The target is a DUF4249 domain-containing protein from Prevotellaceae.

Target sequence: MYRLLFPLLLAFFCLSCEETEVKQAPAQLVVEGWIDSGGFPIVKLTTTVPISKRLQSTDSLDRFLLRWAKVTVSDGTREVVLTGMPHRDYFPPYIYTTSDMRGEVGKTYTLRVDFQNFHAHAVTTIPKPVALTSIKAEELSRFPGWYKLRVGFTDNPATTNYYKVFVRQYSYSQDFHSTYLGTYNDRLLPSKASILVNNSRQNVTSPNATFFKRYEFVTIKFCHIDSVSYEFWKSMDDYQGEGRNPLFNSMQNIRTNIHGGLGYWCGYGASYHTIVVEG

Starting minibinder: MDEEEEKILERAIKRLVKLRVVLFNQGREAALKLLKKYLKEFEHNPEISKILKEAVDFFEKSYDRNDQFSKIGKAIMKLDEILQKKKRKRR

This is the structural model for those sequences.
């Protein structure tokens, strides 16, 4: 599903000591997990290490994978053990999943991870999906052939609601990616019925990396999320939106709902909408 | 002639955009049939024909829909780059 922690994983590698005196903080478990309404749970497990310029070595990334963890998900009435497997569509390309449980709207799911000395758990609830009522592609005058997407939806004014947006573009990606600054609190929006959807910043050096190219086949995953999921994603937005390399204290400000580790366990009330970008 | 080449490129792009919609909605077999029809439509244009032939060959060897989407997406981008370059030269 998500490659959010790829920048975080790179930041950890960039912060690894090249110092001759190697003293490292204790390794921590990093959990990337989610369960969509109607979908199977997906969990990726890694550990932290001091990051160095050795990020150029792909063998170093494989050392962070946890392949033999016990991973369980409970819906309160039953518990299933997730199976670890290679999967080329994810990064890192190893996930834990199952076909024995699908996410259900309104249910709360408990994740547990046990591996050696790591013991982690987290809870998330899947809110009711919210459908988009409109999608508009607006061409940029400064970047001909590039577009921003504006989407409309019906927000429930009686409650505070949180949303997270992902996109999938079949031209270069086979999975959904977190959108740039794509986490919303309906009480903070200038208009609670309309939002701007950015692309994912896969090329951070391009000035148009947050826009969509003409003719792209784009699927928008619009997620209604619980408050703890919002706190995590908002902290990631704040981290990315500052426009700074996170070489200094990068993980200290990122929220987590993982007890005993870092990362997230998120339930998504997801709706999907596909367009061709052509204005 | 230059505007005629632009029109041919624009038409090829529109065909490939439609192809991706067909692939998404109807699957590989419908998309491959349509792609072969497009190859015949553009057989007299060397740049377009080469790109379409590569796509047909890819579809016949690959059954992964995401890879097929990516291949056609790259073809669309390549044709659009050619089109935009010709538009700038006409000025």
């Amino acid at each position: 599903m998500y490659r959010l922690l790829f920048p975080l994983l790179l930041a950890f590698f960039c912060l690894s000591c090249e110092e001759t005196e190697v003293k490292q903080a204790p390794a921590q478990l990093v959990v990337e997990g989610w369960i969509d309404s109607g979908g199977f749970p997906i969990v990726k497990l890694t550990t932290t290490v001091p990051i160095s310029k050795r990020l150029q070595s792909t063998d170093s990334l494989d050392r962070f994978l946890l392949r033999w963890a016990k991973v369980t998900v409970s819906d309160g009435t039953r518990e299933v053990v997730l199976t670890g497997m290679p999967h080329r569509d994810y990064f890192p390309p190893y996930i834990y999943t199952t076909s024995d449980m699908r996410g259900e709207v309104g249910k709360t799911y408990t994740l547990r991870v046990d591996f050696q000395n790591f013991h982690a758990h987290a809870v998330t609830t899947i809110p009711k999906p919210v459908a988009l009522t409109s999608i508009k592609a607006e061409e940029l005058s400064r970047f001909p052939g590039w577009y921003k997407l504006r989407v409309g939806f019906t927000d429930n004014p009686a409650t505070t609601n949180y949303y997270k947006v992902f996109v999938r573009q079949y031209s270069y990606s086979q999975d959904f990616h977190s959108t740039y600054l794509g986490t919303y609190n309906d009480r903070l929006l200038p208009s609670k019925a309309s939002i701007l959807v950015n692309n994912s910043r896969q090329n951070v050096t391009s000035p148009n990396a947050t826009f969509f190219k003409r003719y792209e086949f784009v699927t928008i995953k619009f997620c209604h999320i619980d408050s703890v999921s919002y706190e995590f994603w908002k902290s990631m937005d704040d981290y990315q939106g500052e426009g700074r390399n996170p070489l200094f204290n990068s993980m200290q400000n990122i929220r987590t709902n993982i007890h005993g580790g870092l990362g997230y366990w998120c339930g998504y009330g997801a709706s999907y909408h596909t367009i061709v970008v052509e204005g | 002639m230059d505007e005629e080449e632009e029109k041919i490129l624009e038409r090829a792009i529109k065909r490939l955009v439609k192809l991706r919609v067909v692939l998404f909605n109807q699957g590989r077999e419908a998309a491959l049939k349509l792609l072969k029809k497009y190859l015949k439509e553009f057989e007299h244009n060397p740049e377009i024909s080469k790109i379409l032939k590569e796509a047909v060959d890819f579809f016949e060897k690959s059954y992964d829909r995401n890879d097929q989407f990516s291949k056609i997406g790259k073809a669309i981008m390549k044709l659009d780059e050619i089109l935009q370059k010709k538009k700038r030269k006409r000025r």

All structures and binding outcomes here are computed predictions, not measurements.

## Round 1: Phe69

The first mutation is leucine in place of the binder's Phe69, which rests against target Tyr170. Compared with the starting design, the computed outcome is negative for binding. No reliable bound arrangement emerges, perhaps because leucine cannot match the aromatic contact. The start remains the working design.

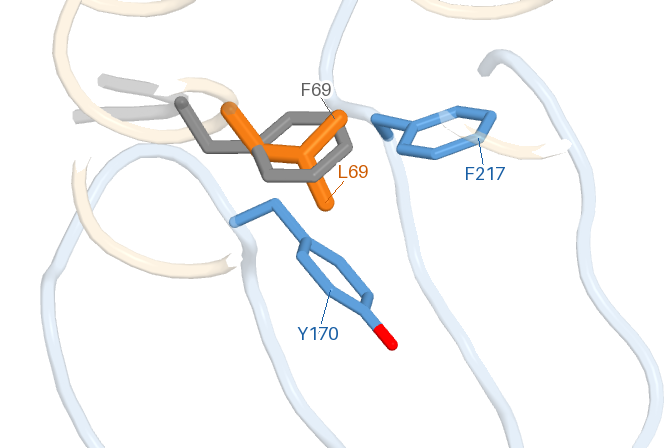
Leucine (orange) in place of Phe69 (gray), with target Tyr170 and Phe217 (blue). Only one of the repeated predictions is pictured each time, with dashes for its possible hydrogen bonds; the text counts only contacts that most of the models share.

## Round 2: Phe24 and Asp64

Alanine goes in place of Phe24, which touches target Phe217, and asparagine in place of Asp64, which forms a salt bridge with target Arg88. Set against the working design, the variant is a much weaker predicted binder and is dropped. Its placement is uncertain, and losing the ring, the charge or both could be responsible.

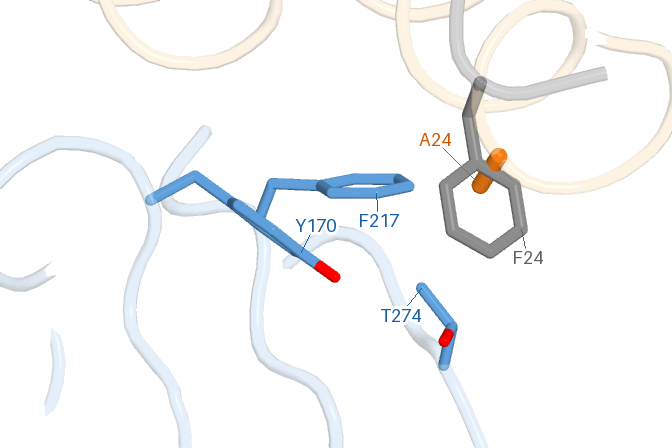
Alanine in place of Phe24, with target Tyr170, Phe217 and Thr274.

## Round 3: Arg20

Methionine goes in place of Arg20, which hydrogen-bonds to target Ser171 and lies against Phe217. I read the prediction as a gain for binding, and Met20 joins the working design. It keeps the Phe217 contact without the hydrogen bond, while polar contacts elsewhere rearrange. An uncharged, hydrophobic neighbor probably suits that ring better.

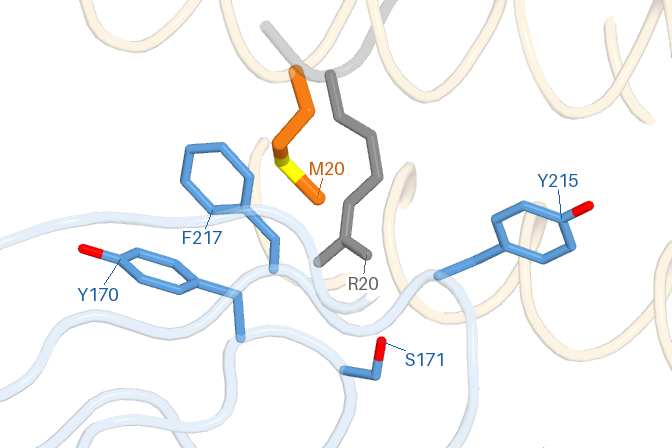
Methionine in place of Arg20, with target Ser171 and Phe217.

## Round 4: Ile76

Phenylalanine goes in place of Ile76, which only grazes target Tyr215. Predicted affinity is sharply reduced, so isoleucine stays. The variant has no convincing docked position; a rigid ring may be too bulky here.

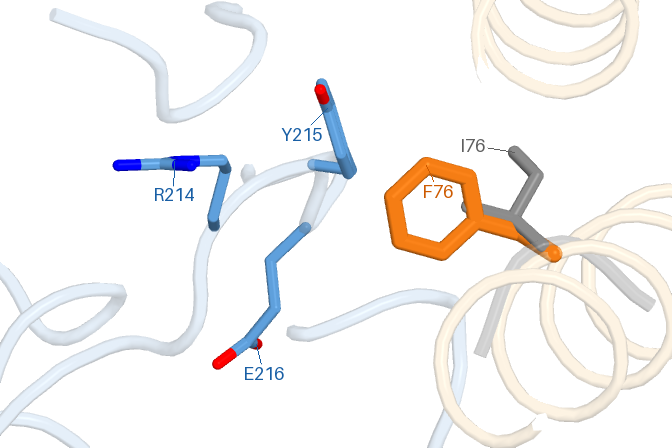
Phenylalanine in place of Ile76, overlaid on the earlier pose, with target Arg214, Tyr215 and Glu216.

## Round 5: Asn66

Lysine goes in place of Asn66, which hydrogen-bonds to target Asp89 and Arg168 and touches Gln174. The computed effect on binding is negative, and asparagine stays. Lysine forms a salt bridge with Asp89 but brings its positive charge near Arg168. That repulsion, along with contacts lost elsewhere, may outweigh the new pairing.

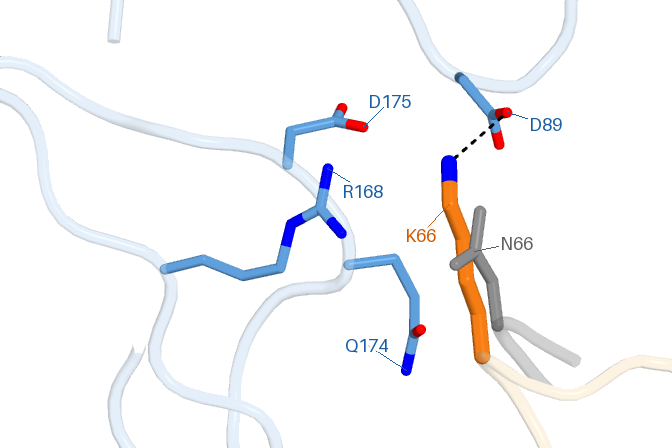
Lysine in place of Asn66, with target Asp89, Arg168 and Gln174.

## Round 6: Met77

Arginine goes in place of Met77, which lies against target Tyr215 and Glu216. This variant is a stronger predicted binder and becomes the working design. Arg77 meets target Tyr172 and binder Phe24 gains target Tyr170, although contacts with target Gln174 and Ser171 are lost. A long, polar side chain may suit this loop-rich surface, but the contacts give no clear explanation.

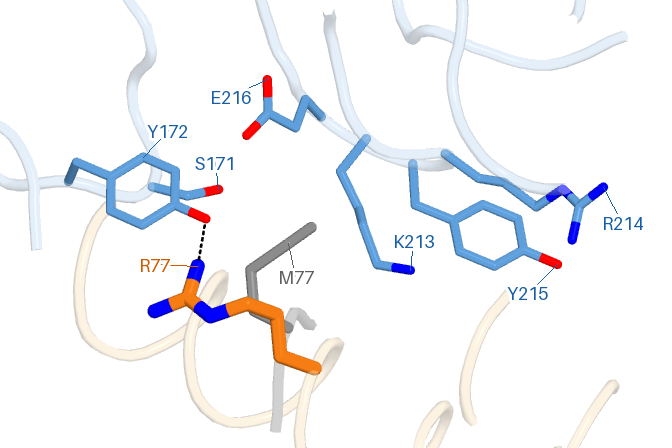
Arginine in place of Met77, with target Tyr172, Lys213, Tyr215 and Glu216.

## Round 7: Val21

Phenylalanine goes in place of Val21, which scarcely reaches target Phe217 and Val276. I see a predicted gain for binding, and Phe21 is carried forward. Its ring spreads over target Phe217, Thr274, Ile275 and Val276, probably burying strand surface that valine is too short to cover.

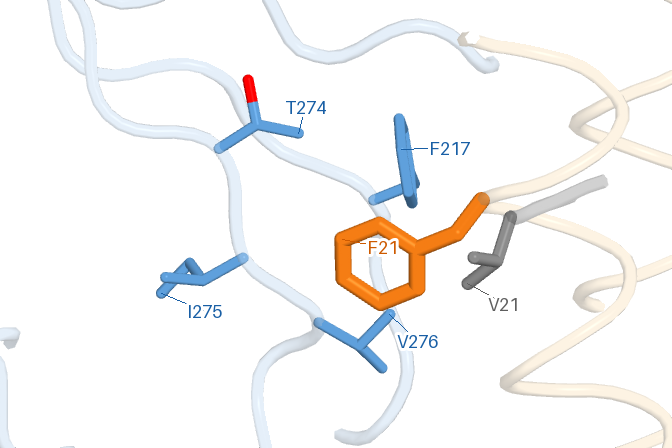
Phenylalanine in place of Val21, with target Phe217, Thr274, Ile275 and Val276.

## Round 8: Asp80

Leucine goes in place of Asp80, which forms a salt bridge with target Arg214 and touches Tyr215. Modeled affinity falls steeply, so aspartate stays. Leucine still touches Tyr215 but cannot pair with the arginine, a likely source of the loss.

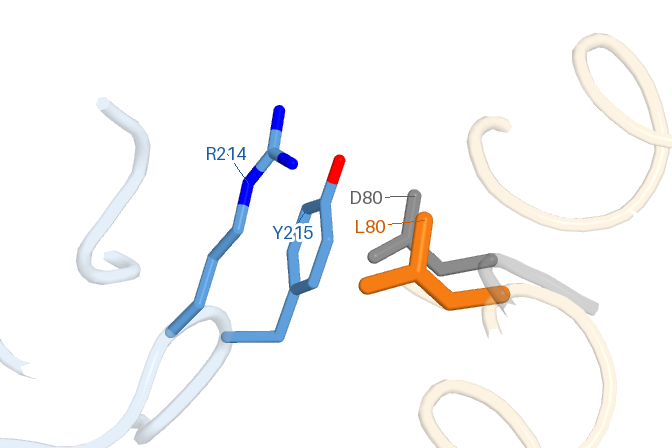
Leucine in place of Asp80, with target Arg214 and Tyr215.

## Round 9: Asn66 and Asp80

Glutamine goes in place of Asn66, now against target Ser173, and phenylalanine in place of Asp80, the partner of target Arg214 and Tyr215. The computed outcome is about flat for binding, and neither mutation is kept.

Gln66 hydrogen-bonds to target Arg168 and the backbone of Tyr170 and Gln174, while Phe80 keeps only the Tyr215 contact. The new bonds or the larger ring might offset the lost salt bridge, but their effects cannot be separated.

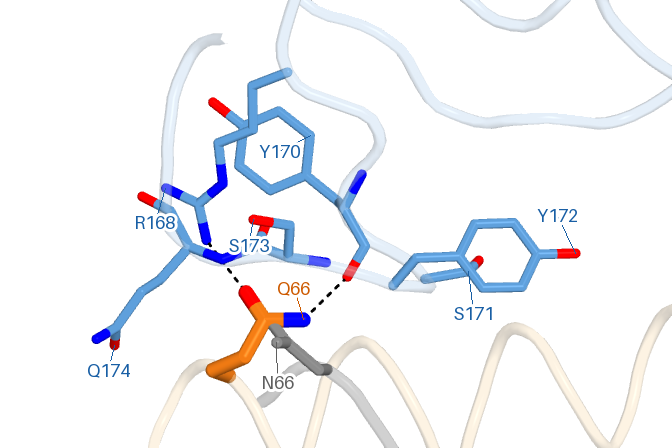
Glutamine in place of Asn66, with target Arg168, Tyr170, Ser173 and Gln174.

## Round 10: Ile13

Tyrosine goes in place of Ile13, which leans on target Tyr215. Against the working design, this is a far weaker predicted binder and is set aside. Tyrosine keeps that contact and adds a hydrogen bond to target Glu278, so the contacts do not explain the loss.

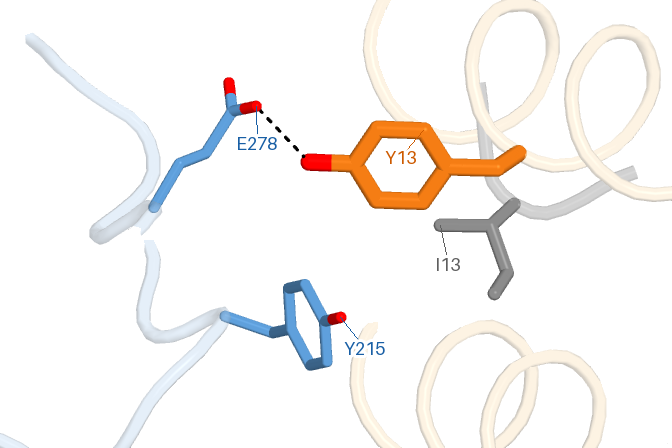
Tyrosine in place of Ile13, with target Tyr215 and Glu278.

## Round 11: Phe69

Leucine again goes in place of Phe69, which now touches both Tyr170 and Phe217 of the target. I read this as a large predicted loss for binding, and phenylalanine stays. Leucine reaches only Tyr170, and binder Phe24 loses its own contact with that ring. New polar contacts elsewhere apparently cannot make up for a loosened aromatic cluster.

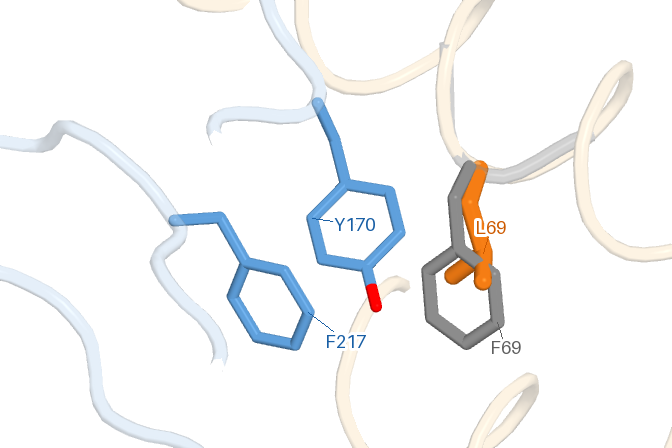
Leucine in place of Phe69, with the old binder overlaid on the new pose beside target Tyr170 and Phe217.

## Round 12: Phe21 and Phe24

Isoleucine goes in place of Phe21 and methionine in place of Phe24, two rings that together cover target Tyr170, Phe217 and Thr274 through Val276. Expected affinity is greatly reduced, so both rings stay. No dependable complex is predicted. Hydrophobicity alone seems insufficient, though either mutation could be the cause.

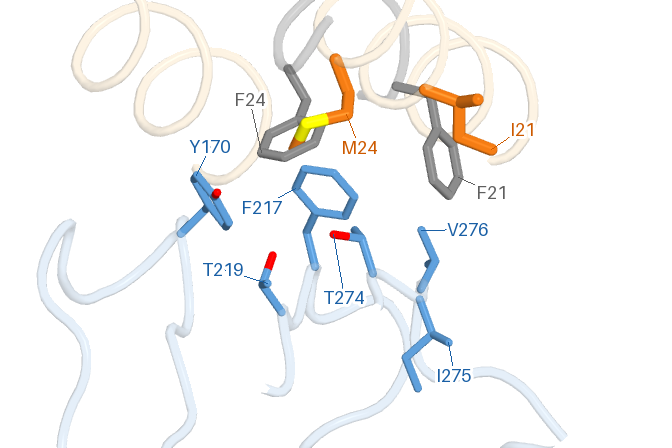
Isoleucine in place of Phe21 and methionine in place of Phe24, with target Tyr170, Phe217, Thr274 and Val276.

## Round 13: Met20

Lysine goes in place of Met20, which sits against target Phe217. The computed outcome is strongly negative for binding, and methionine stays. The variant cannot be placed with confidence. Methionine has now outperformed both arginine and lysine, suggesting that positive charge is costly to bury here.

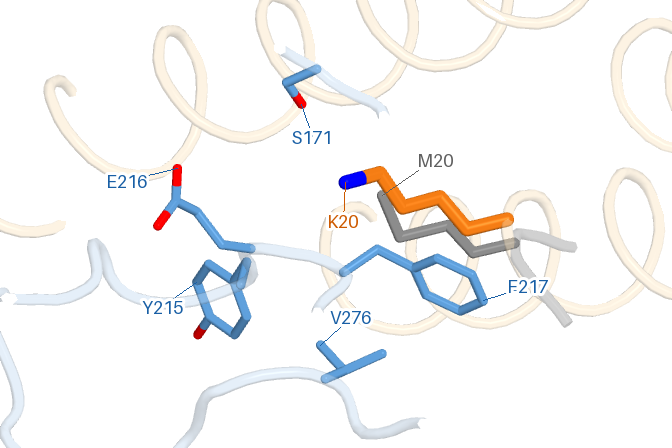
Lysine in place of Met20, with target Ser171, Tyr215 and Phe217.

## Round 14: Val17 and Asn66

Isoleucine goes in place of Val17, which touches target Val276, and proline in place of Asn66, which touches target Ser173. The variant is a stronger predicted binder, and both mutations enter the working design.

Ile17 reaches target Tyr215, Val276 and Glu278, while binder Ile13 loses its Tyr215 contact. Pro66 rests against target Ser171 and Gln174. Fuller packing by isoleucine or a stiffer start to the binder's fourth helix could help, but neither mutation is tested alone.

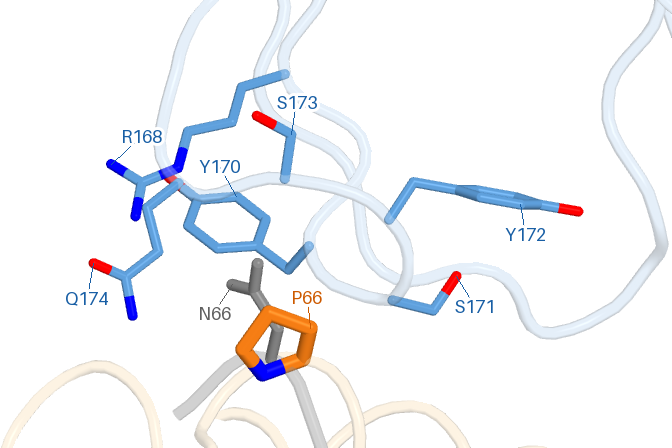
Proline in place of Asn66, with target Ser171, Ser173 and Gln174.

## Round 15: Ser70

Threonine goes in place of Ser70, which just brushes target Ser171. I take the result as a predicted loss for binding, and serine stays. Threonine gains a hydrogen bond to the Ser171 backbone, which leaves the decline unexplained by the contacts.

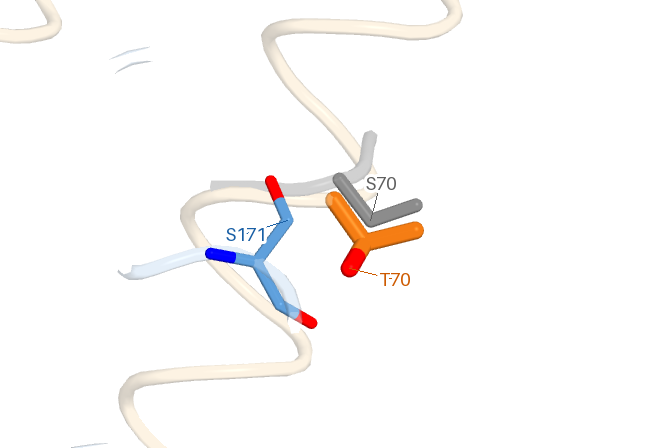
Threonine in place of Ser70, with target Ser171.

## Round 16: Ile76

Aspartate goes in place of Ile76, which now lies against target Tyr215. Predicted affinity drops sharply, and the working design stands. The variant's position on the target is unresolved. Burying a charge where isoleucine offers a nonpolar surface is probably costly.

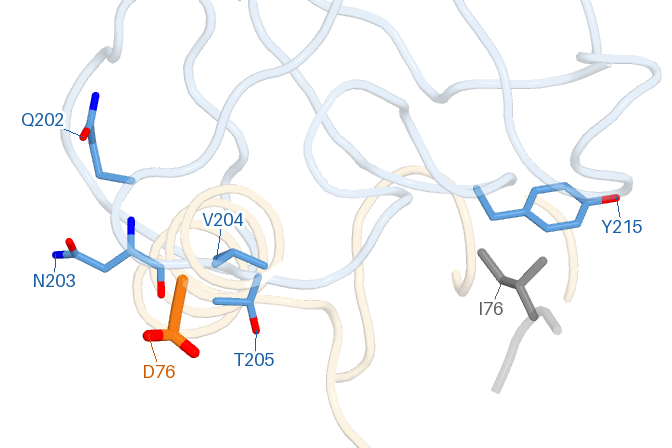
Aspartate in place of Ile76, overlaid on the earlier pose, with target Gln202 through Thr205 and Tyr215.

## The resulting design

The best design comes from round 14 and carries Ile17, Met20, Phe21, Pro66 and Arg77. It is predicted to bind far better than the start, with a confidently modeled interface.

Final sequence: MDEEEEKILERAIKRLIKLMFVLFNQGREAALKLLKKYLKEFEHNPEISKILKEAVDFFEKSYDRPDQFSKIGKAIRKLDEILQKKKRKRR

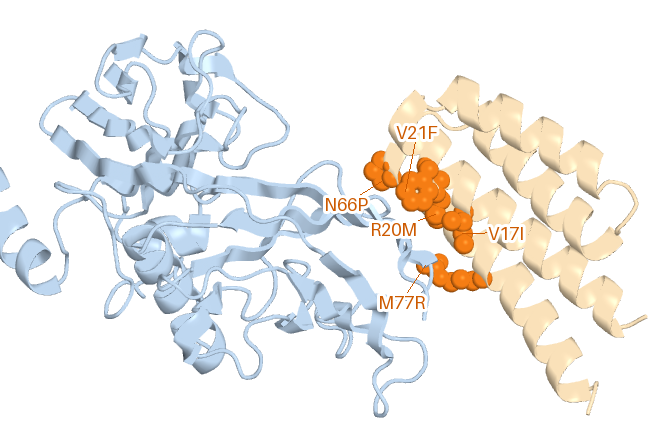
The final complex, with the target pale blue, the binder pale orange and side chains that differ from the start as orange spheres.

## What this target wants

The predictions favor hydrophobic cover over the target's Tyr215, Phe217 and Thr274 through Val276, all in strands, and over its loop residue Tyr170. The binder's first helix supplies a branched aliphatic residue at 17, uncharged methionine at 20 and aromatic rings at 21 and 24. Its fourth helix adds a ring at 69 and a medium-sized nonpolar residue at 76.

Beside that patch, the predictions favor complementary charges. In the final model, binder Asp80 pairs with target Arg214. Binder Arg77 pairs with target Glu216 and hydrogen-bonds to the Arg214 backbone, despite lying near target Lys213. Facing the target's Ser171 loop, serine is preferred to threonine at binder position 70, while Pro66 is supported only together with Ile17.

On the binder, the predictions argue against positive charge at 20, lysine at 66, tyrosine at 13, leucine at 69 or 80, phenylalanine or aspartate at 76, and removing the rings at 21 and 24 together. They also caution against trusting an added hydrogen bond or salt bridge, since several variants gain one and still lose predicted affinity.